# Side-chain swaps in a nanobody against PqqD

This site posed a problem of mixed chemistry. On a mostly helical surface, the target's hydrophobic F78 and W87 lay among acids, arginines and the polar N39 and S41, so a binder had to cover greasy side chains while accommodating their charged neighbours.

The target was PqqD, the pyrroloquinoline quinone biosynthesis peptide chaperone of an unclassified Caballeronia: MNIPMARARPRLRAPFRIEWDAYRRTVAIVHPLGRAELNRSAGEILSLCDGTRALDDIIDALEARFHATGLAADVSRFIDEARSRGWLD

The starting binder was a 124-residue nanobody, numbered sequentially along its chain: QVQLQESGGGLVQAGGSLRLSCAASGRISSIGSVGWFRQAPGKEREFVATVDWIIGDTVYADFVKGRFTLSRDNAKNMVYLQMNSLKPEDTAVYYCGAKSPLSTGDSESDFEYWGQGTQVTVSS

In silico complex, binder last:
Amino acid sequence: MNIPMARARPRLRAPFRIEWDAYRRTVAIVHPLGRAELNRSAGEILSLCDGTRALDDIIDALEARFHATGLAADVSRFIDEARSRGWLD
Amino acid sequence: QVQLQESGGGLVQAGGSLRLSCAASGRISSIGSVGWFRQAPGKEREFVATVDWIIGDTVYADFVKGRFTLSRDNAKNMVYLQMNSLKPEDTAVYYCGAKSPLSTGDSESDFEYWGQGTQVTVSS
């Protein structure tokens, strides 16, 4: 039996959105009441937080895309921080 | 908090190379990027290079592009600045700095944590 849990698959809390600007090479988290620029890694991680991926799947996707290893602790800590800021469910 | 410790500075002839290291410890979760600044006598601390902590993307100041290479090793919590083709105008104290994921600018005020600095002297 697979019972989804709200925090088992990180999901960006509505109405937050991630907005990429390819020309300026910038990314931001956007809310109707304001926005904040993010570094690229924050933008890449939050863009995968759509409620369809467990934490391990997010880590695997990032490691595969950026040809990296050893990201588990760093990504996990970032997601905990993003939750504490109210950006993720 | 985050602690940063530089090493690898020294005296080198023009055209030579040095590799600077920065060891990060403490609350690593606060780090979005780590970078290098430098300060020559009588000048403001100026941006040299920064690397995104998680995915490794790099940004270089225009004056060092092509000569310096910044890299990081997450398993060891280390950042390295390989400096090649050094010129006398590269003489400065080099500082390692760290900023949060919300600090996207490359000025001194955007960086929250700093090391003690390591002297690089390039003789002509």

Nothing was measured in a lab; all structures and outcomes came from computational prediction. Each candidate carried swaps in the binder and was compared with the baseline, the best design up to that point.

## 1. D52->Y/D57->E

In CDR2, D52 hydrogen-bonded to target N39 and S41, while D57 formed a salt bridge with target R40. The candidate came out far behind in the prediction and had no reliable pose. Tyrosine was probably too bulky for the aspartate's polar niche, though the swaps were not separated.

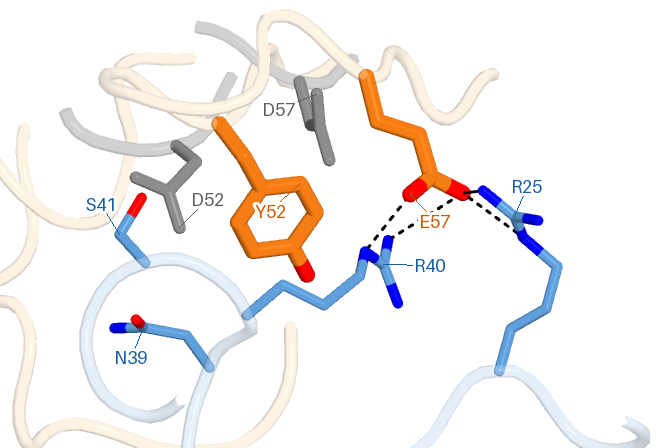
D52->Y/D57->E near target N39, R40 and S41, with old side chains gray, new ones orange and target residues blue. Only one of the repeated predictions is pictured each time, with dashes for its possible hydrogen bonds; a bond that most other predictions lack is treated as absent in the text.

## 2. D52->N/W53->L

D52 held those same hydrogen bonds, and its CDR2 neighbour W53 only grazed target D74. The modelled interface deteriorated sharply, leaving no dependable pose. Asparagine may have disrupted the hydrogen-bond pattern, or the tryptophan may have supported the loop.

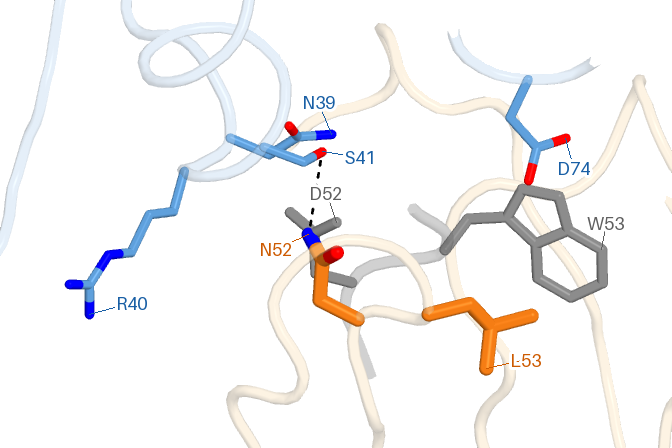
D52->N/W53->L near target N39, S41 and D74.

## 3. S29->E/D57->Q

S29 in CDR1 rested against target R77, and D57 paired with target R40. Together the swaps were predicted to be strongly deleterious. Glutamine could not keep a salt bridge, but with no trustworthy pose the cause stayed open.

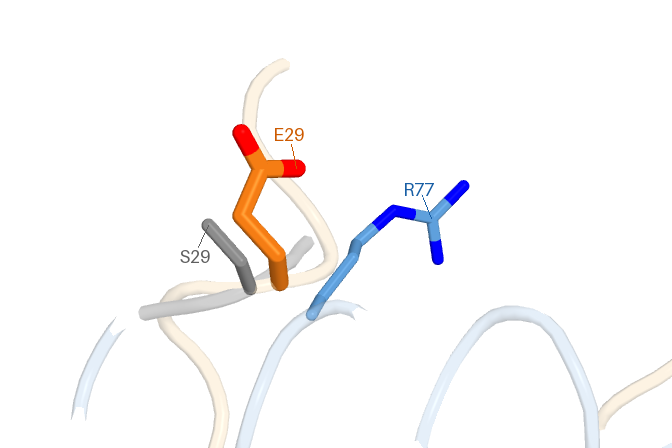
S29->E beside target R77, with the variant laid onto the earlier pose.

## 4. S33->T/P101->L

S33 in CDR1 brushed target N39; P101 in CDR3 made a backbone hydrogen bond to N39 and leaned on target F78. The modelled interface improved greatly, and this became the baseline.

In a shifted pose, T33 hydrogen-bonded to N39, and L101 lay against target N39, S41, A42 and F78. Binder L102 also reached target F78 and E81, while D52 lost some contacts. Better hydrophobic coverage plausibly helped, but neither swap could be credited alone.

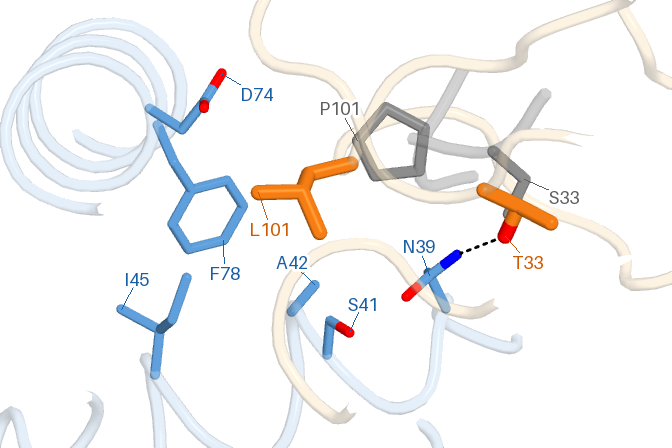
S33->T/P101->L among target N39, S41, A42 and F78.

## 5. G105->A

G105 in CDR3 had only a glancing contact with target E37. The swap was predicted to be neutral and was not kept. Alanine made no stable contact, and binder D106 no longer sat near the like-charged E37, suggesting that this stretch mattered little.

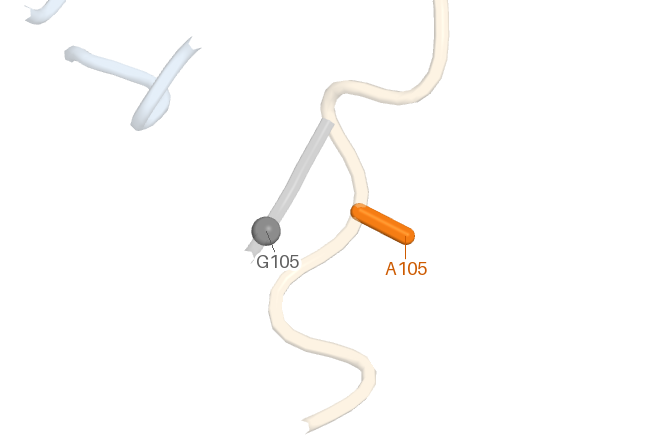
G105->A, with the old binder laid onto the new pose and no target residue close enough to draw.

## 6. T33->W/L102->R

T33 hydrogen-bonded to target N39, and L102 covered target F78, E81, R85 and W87. This pair fell far behind in the prediction, without a credible pose. Tryptophan may have crowded N39, and arginine would have brought positive charge near R85.

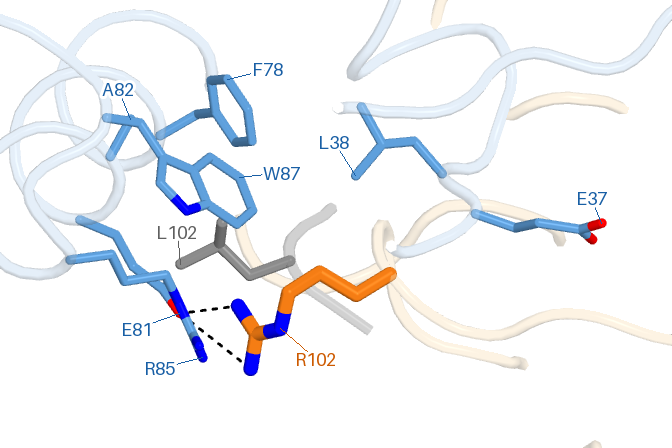
L102->R near target F78, E81, R85 and W87.

## 7. S30->R

S30 in CDR1 touched target F78 and hydrogen-bonded to target E81 through both side chain and backbone. The modelled interface deteriorated badly. Arginine lost those contacts and sat near target R85, and binder G32 lost its bond to target N39. Charge repulsion and extra bulk were likely causes.

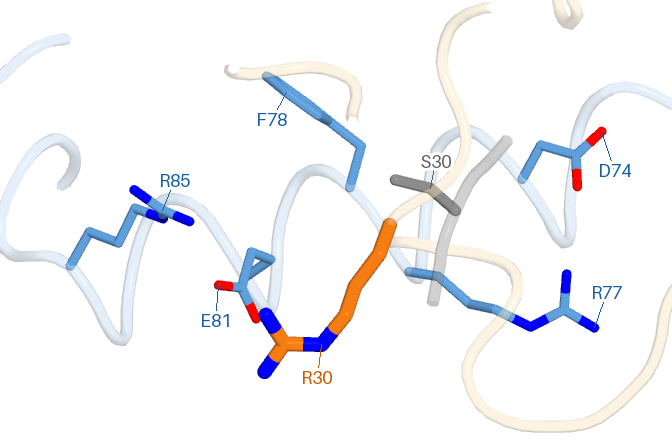
S30->R near target F78, E81 and R85.

## 8. L101->F/L102->V

L101 contacted target N39, S41, A42 and F78, while L102 spanned target F78, E81, R85 and W87. The candidate came out ahead in the prediction and became the baseline.

The pose shifted again. F101 made a backbone hydrogen bond to N39 and reached A42, F78, E81, R85 and W87, leaving V102 on W87. Binder D52 regained its bond to N39 as T33 lost its own. The ring apparently took over the surface that the smaller valine vacated, so the swaps may have cooperated.

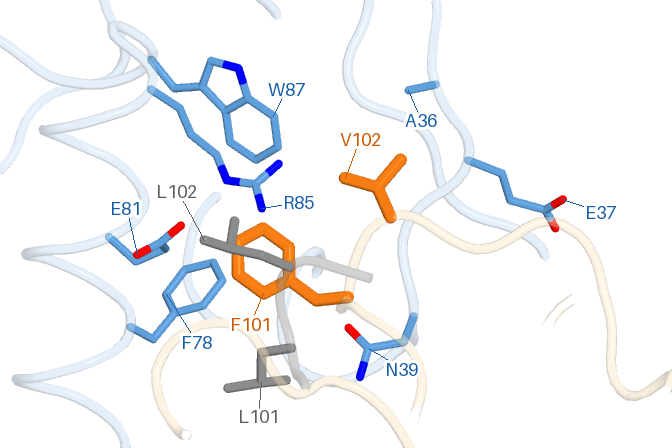
L101->F/L102->V near target N39, F78, E81, R85 and W87.

## 9. F101->T/T104->Y

F101 filled that broad patch, whereas T104, further along CDR3, scarcely met target E37. The predicted effect was strongly deleterious. T101 kept the backbone bond but packed only against target A42 and F78, and Y104 lay on target A36 and E37. Binder R72 lost its salt bridge with target D74. The added contact at the edge evidently did not offset the losses.

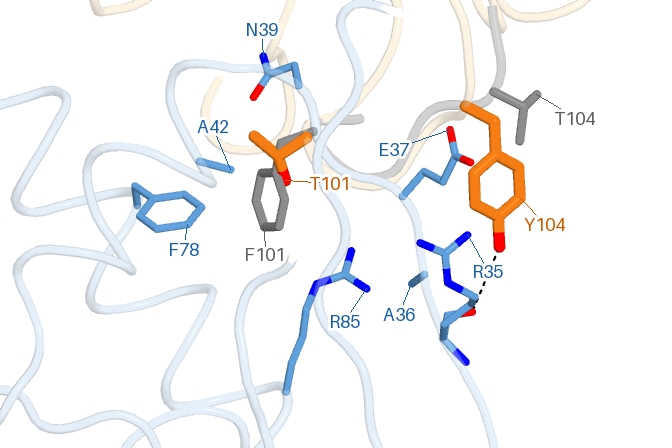
F101->T/T104->Y near target A36, E37, A42 and F78.

## 10. G32->Q

The backbone of G32 in CDR1 hydrogen-bonded to target N39. This single swap put the candidate far behind in the prediction, with no convincing pose. Glycine probably allowed a close approach or a backbone shape that glutamine could not match.

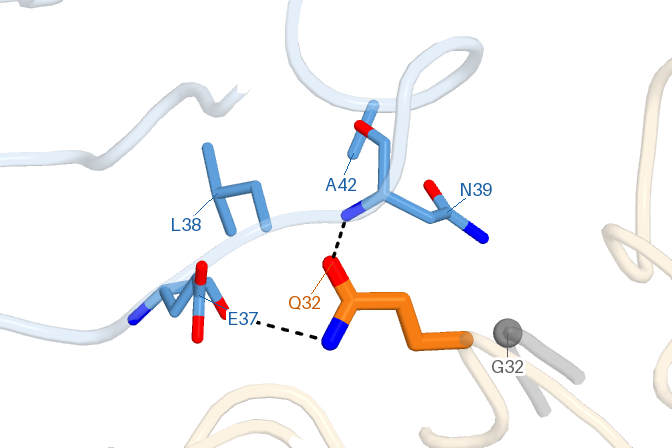
G32->Q near target E37, L38, N39 and A42.

## 11. S29->G/F101->P

S29 touched target R77 and hydrogen-bonded to target E81; F101 stretched from target N39 to W87. The modelled interface was essentially unchanged, and the baseline stayed.

G29 made only faint contacts, and P101 retained just the N39 backbone bond and target F78. New contacts, including binder S30 on E81 and binder V102 on target A36, may have compensated. A large side chain at 101 was therefore not indispensable.

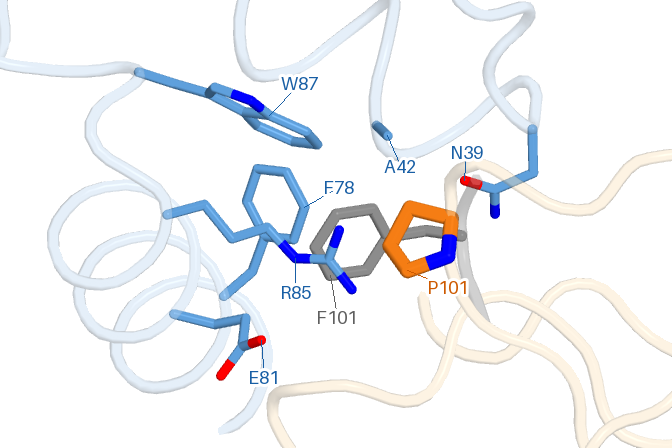
F101->P near target N39, F78, R85 and W87.

## 12. D52->T/F101->E

D52 bonded to target N39 and S41, and F101 covered target F78 and W87. The prediction placed this candidate far behind and gave no reliable pose. Either shortening the reach of the polar group at 52 or putting an acid against hydrophobic surface could have been responsible.

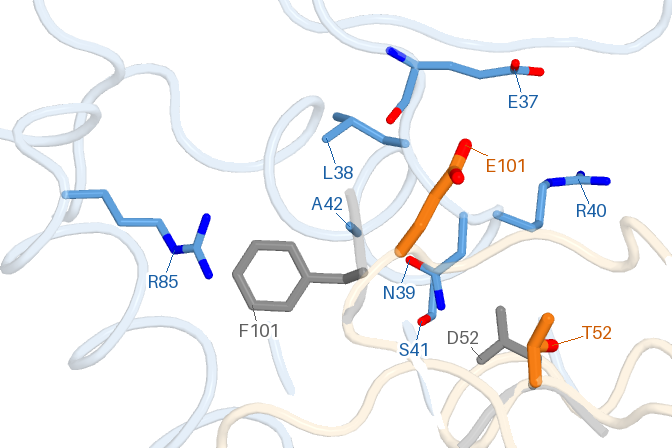
D52->T/F101->E near target N39, S41 and R85, with the variant laid onto the earlier pose.

## 13. I54->V/F101->I

I54 in CDR2 lay on target D74 and F78, and F101 also met F78 within its wider patch. The modelled interface deteriorated severely. V54 lost F78, while I101 kept target N39, F78, R85 and W87 but lost A42 and E81. Since proline had been tolerated at 101 with fewer contacts, trimming I54 or adding a branch near the backbone at 101 may have mattered more than coverage.

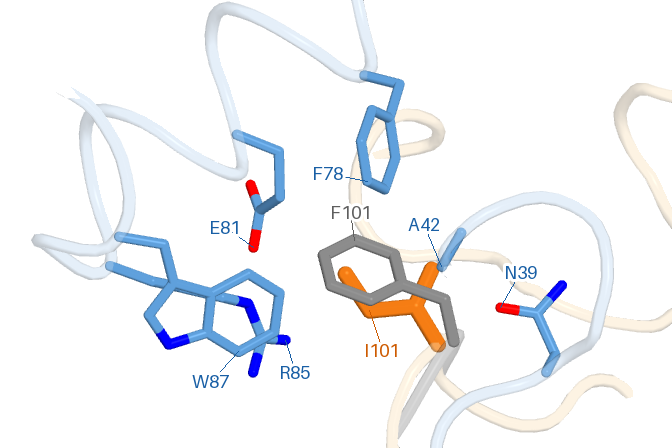
F101->I near target A42, F78, E81, R85 and W87.

## 14. S100->D

S100 in CDR3 had no persistent contact with the target. The swap was predicted to be beneficial and entered the baseline. D100 formed a salt bridge with target R85, and binder S29 gained packing against target E81. Giving the arginine an acidic partner, with no contact sacrificed, was the likely reason.

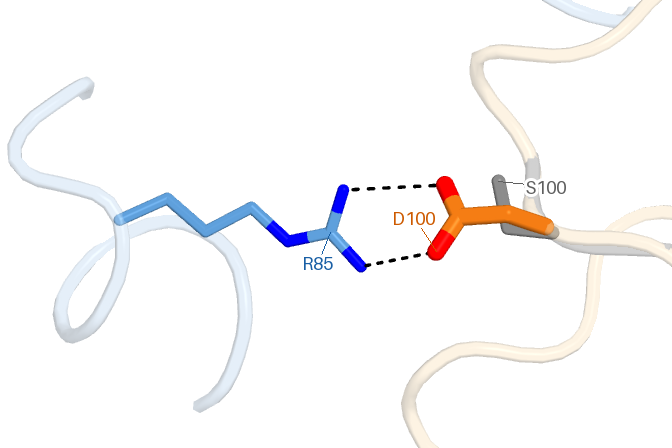
S100->D beside target R85.

## 15. T33->S/D100->S

T33 now only skimmed target N39, while D100 paired with target R85. Restoring both serines left the candidate behind in the prediction. S33 still skimmed N39, but S100 hardly reached R85. The missing salt bridge seemed enough to explain the decline.

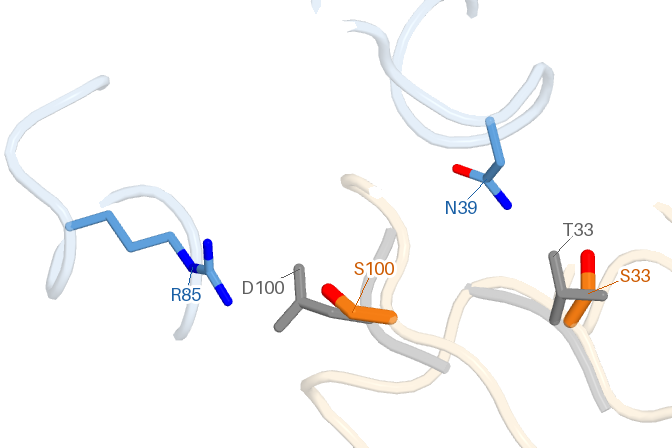
T33->S/D100->S near target N39 and R85.

## 16. D57->E

D57 formed a salt bridge with target R40. The swap made no appreciable difference in the prediction, so aspartate stayed. Glutamate kept the bridge, suggesting that charge mattered more than length. This also pointed to D52->Y as the problem in candidate 1, albeit on a different baseline.

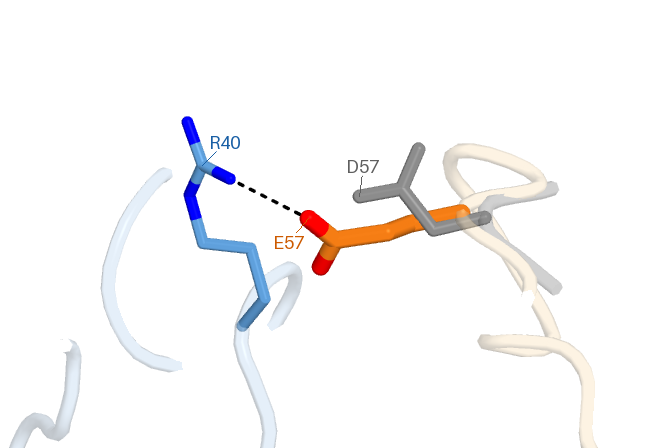
D57->E beside target R40.

## 17. S29->D/I54->K

S29 contacted target R77 and E81, and I54 rested on target D74 and F78. The candidate came out far behind in the prediction. D29 gained a salt bridge with R77 but lost E81; K54 stayed on D74 and F78 without forming a bridge. Binder I28 and I55 lost packing on target R77 and R40, respectively. An acid near E81 or a charge against F78 may have outweighed the new pair.

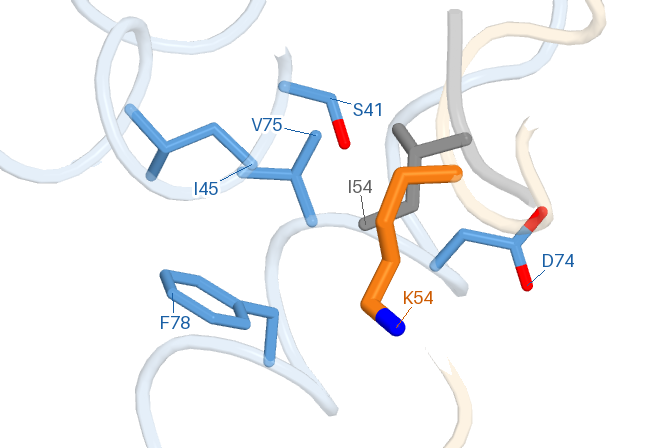
I54->K near target I45, D74 and F78.

## 18. D57->Y

D57 again started out paired with target R40. The modelled interface deteriorated, and the baseline stood. Tyrosine made only marginal contact with R40, consistent with this position preferring a negative charge.

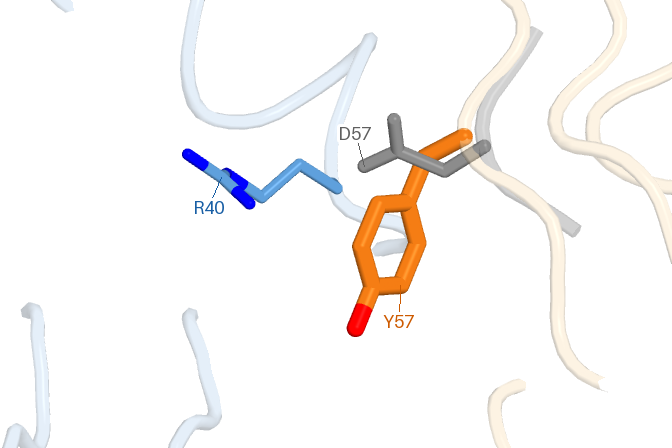
D57->Y beside target R40.

## The best design and what the target wants

Candidate 14 was best overall, carrying S33->T/S100->D/L101->F/L102->V, and came out far ahead of the start with a confidently predicted interface.

Its sequence was: QVQLQESGGGLVQAGGSLRLSCAASGRISSIGTVGWFRQAPGKEREFVATVDWIIGDTVYADFVKGRFTLSRDNAKNMVYLQMNSLKPEDTAVYYCGAKDFVSTGDSESDFEYWGQGTQVTVSS

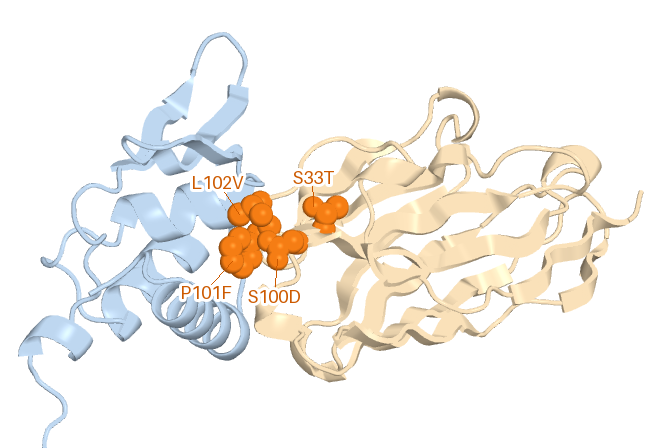
The final complex, with the target pale blue, the binder pale orange and side chains that differ from the start as orange spheres.

The predictions favored hydrophobic cover for target F78 and W87, supplied by binder I54, F101 and V102, with I55 against target F66 nearby. Phenylalanine at 101 belonged to the best design, although proline was tolerated alongside G29.

Around target N39 and S41, they favored glycine at binder position 32, aspartate at 52 and a backbone hydrogen bond from 101. Every candidate that replaced D52 lost its pose, though each carried a second swap. At the rim, they favored an acid at 57 for target R40 and aspartate at 100 for target R85, with small serines at 29 and 30 beside target E81.

The clearest things to avoid, according to the predictions, were glutamine at 32, arginine at 30 and loss of either rim acid. Charged side chains at 54, 101 or 102, against the hydrophobic patch, also looked unfavorable, though that evidence came only from paired swaps.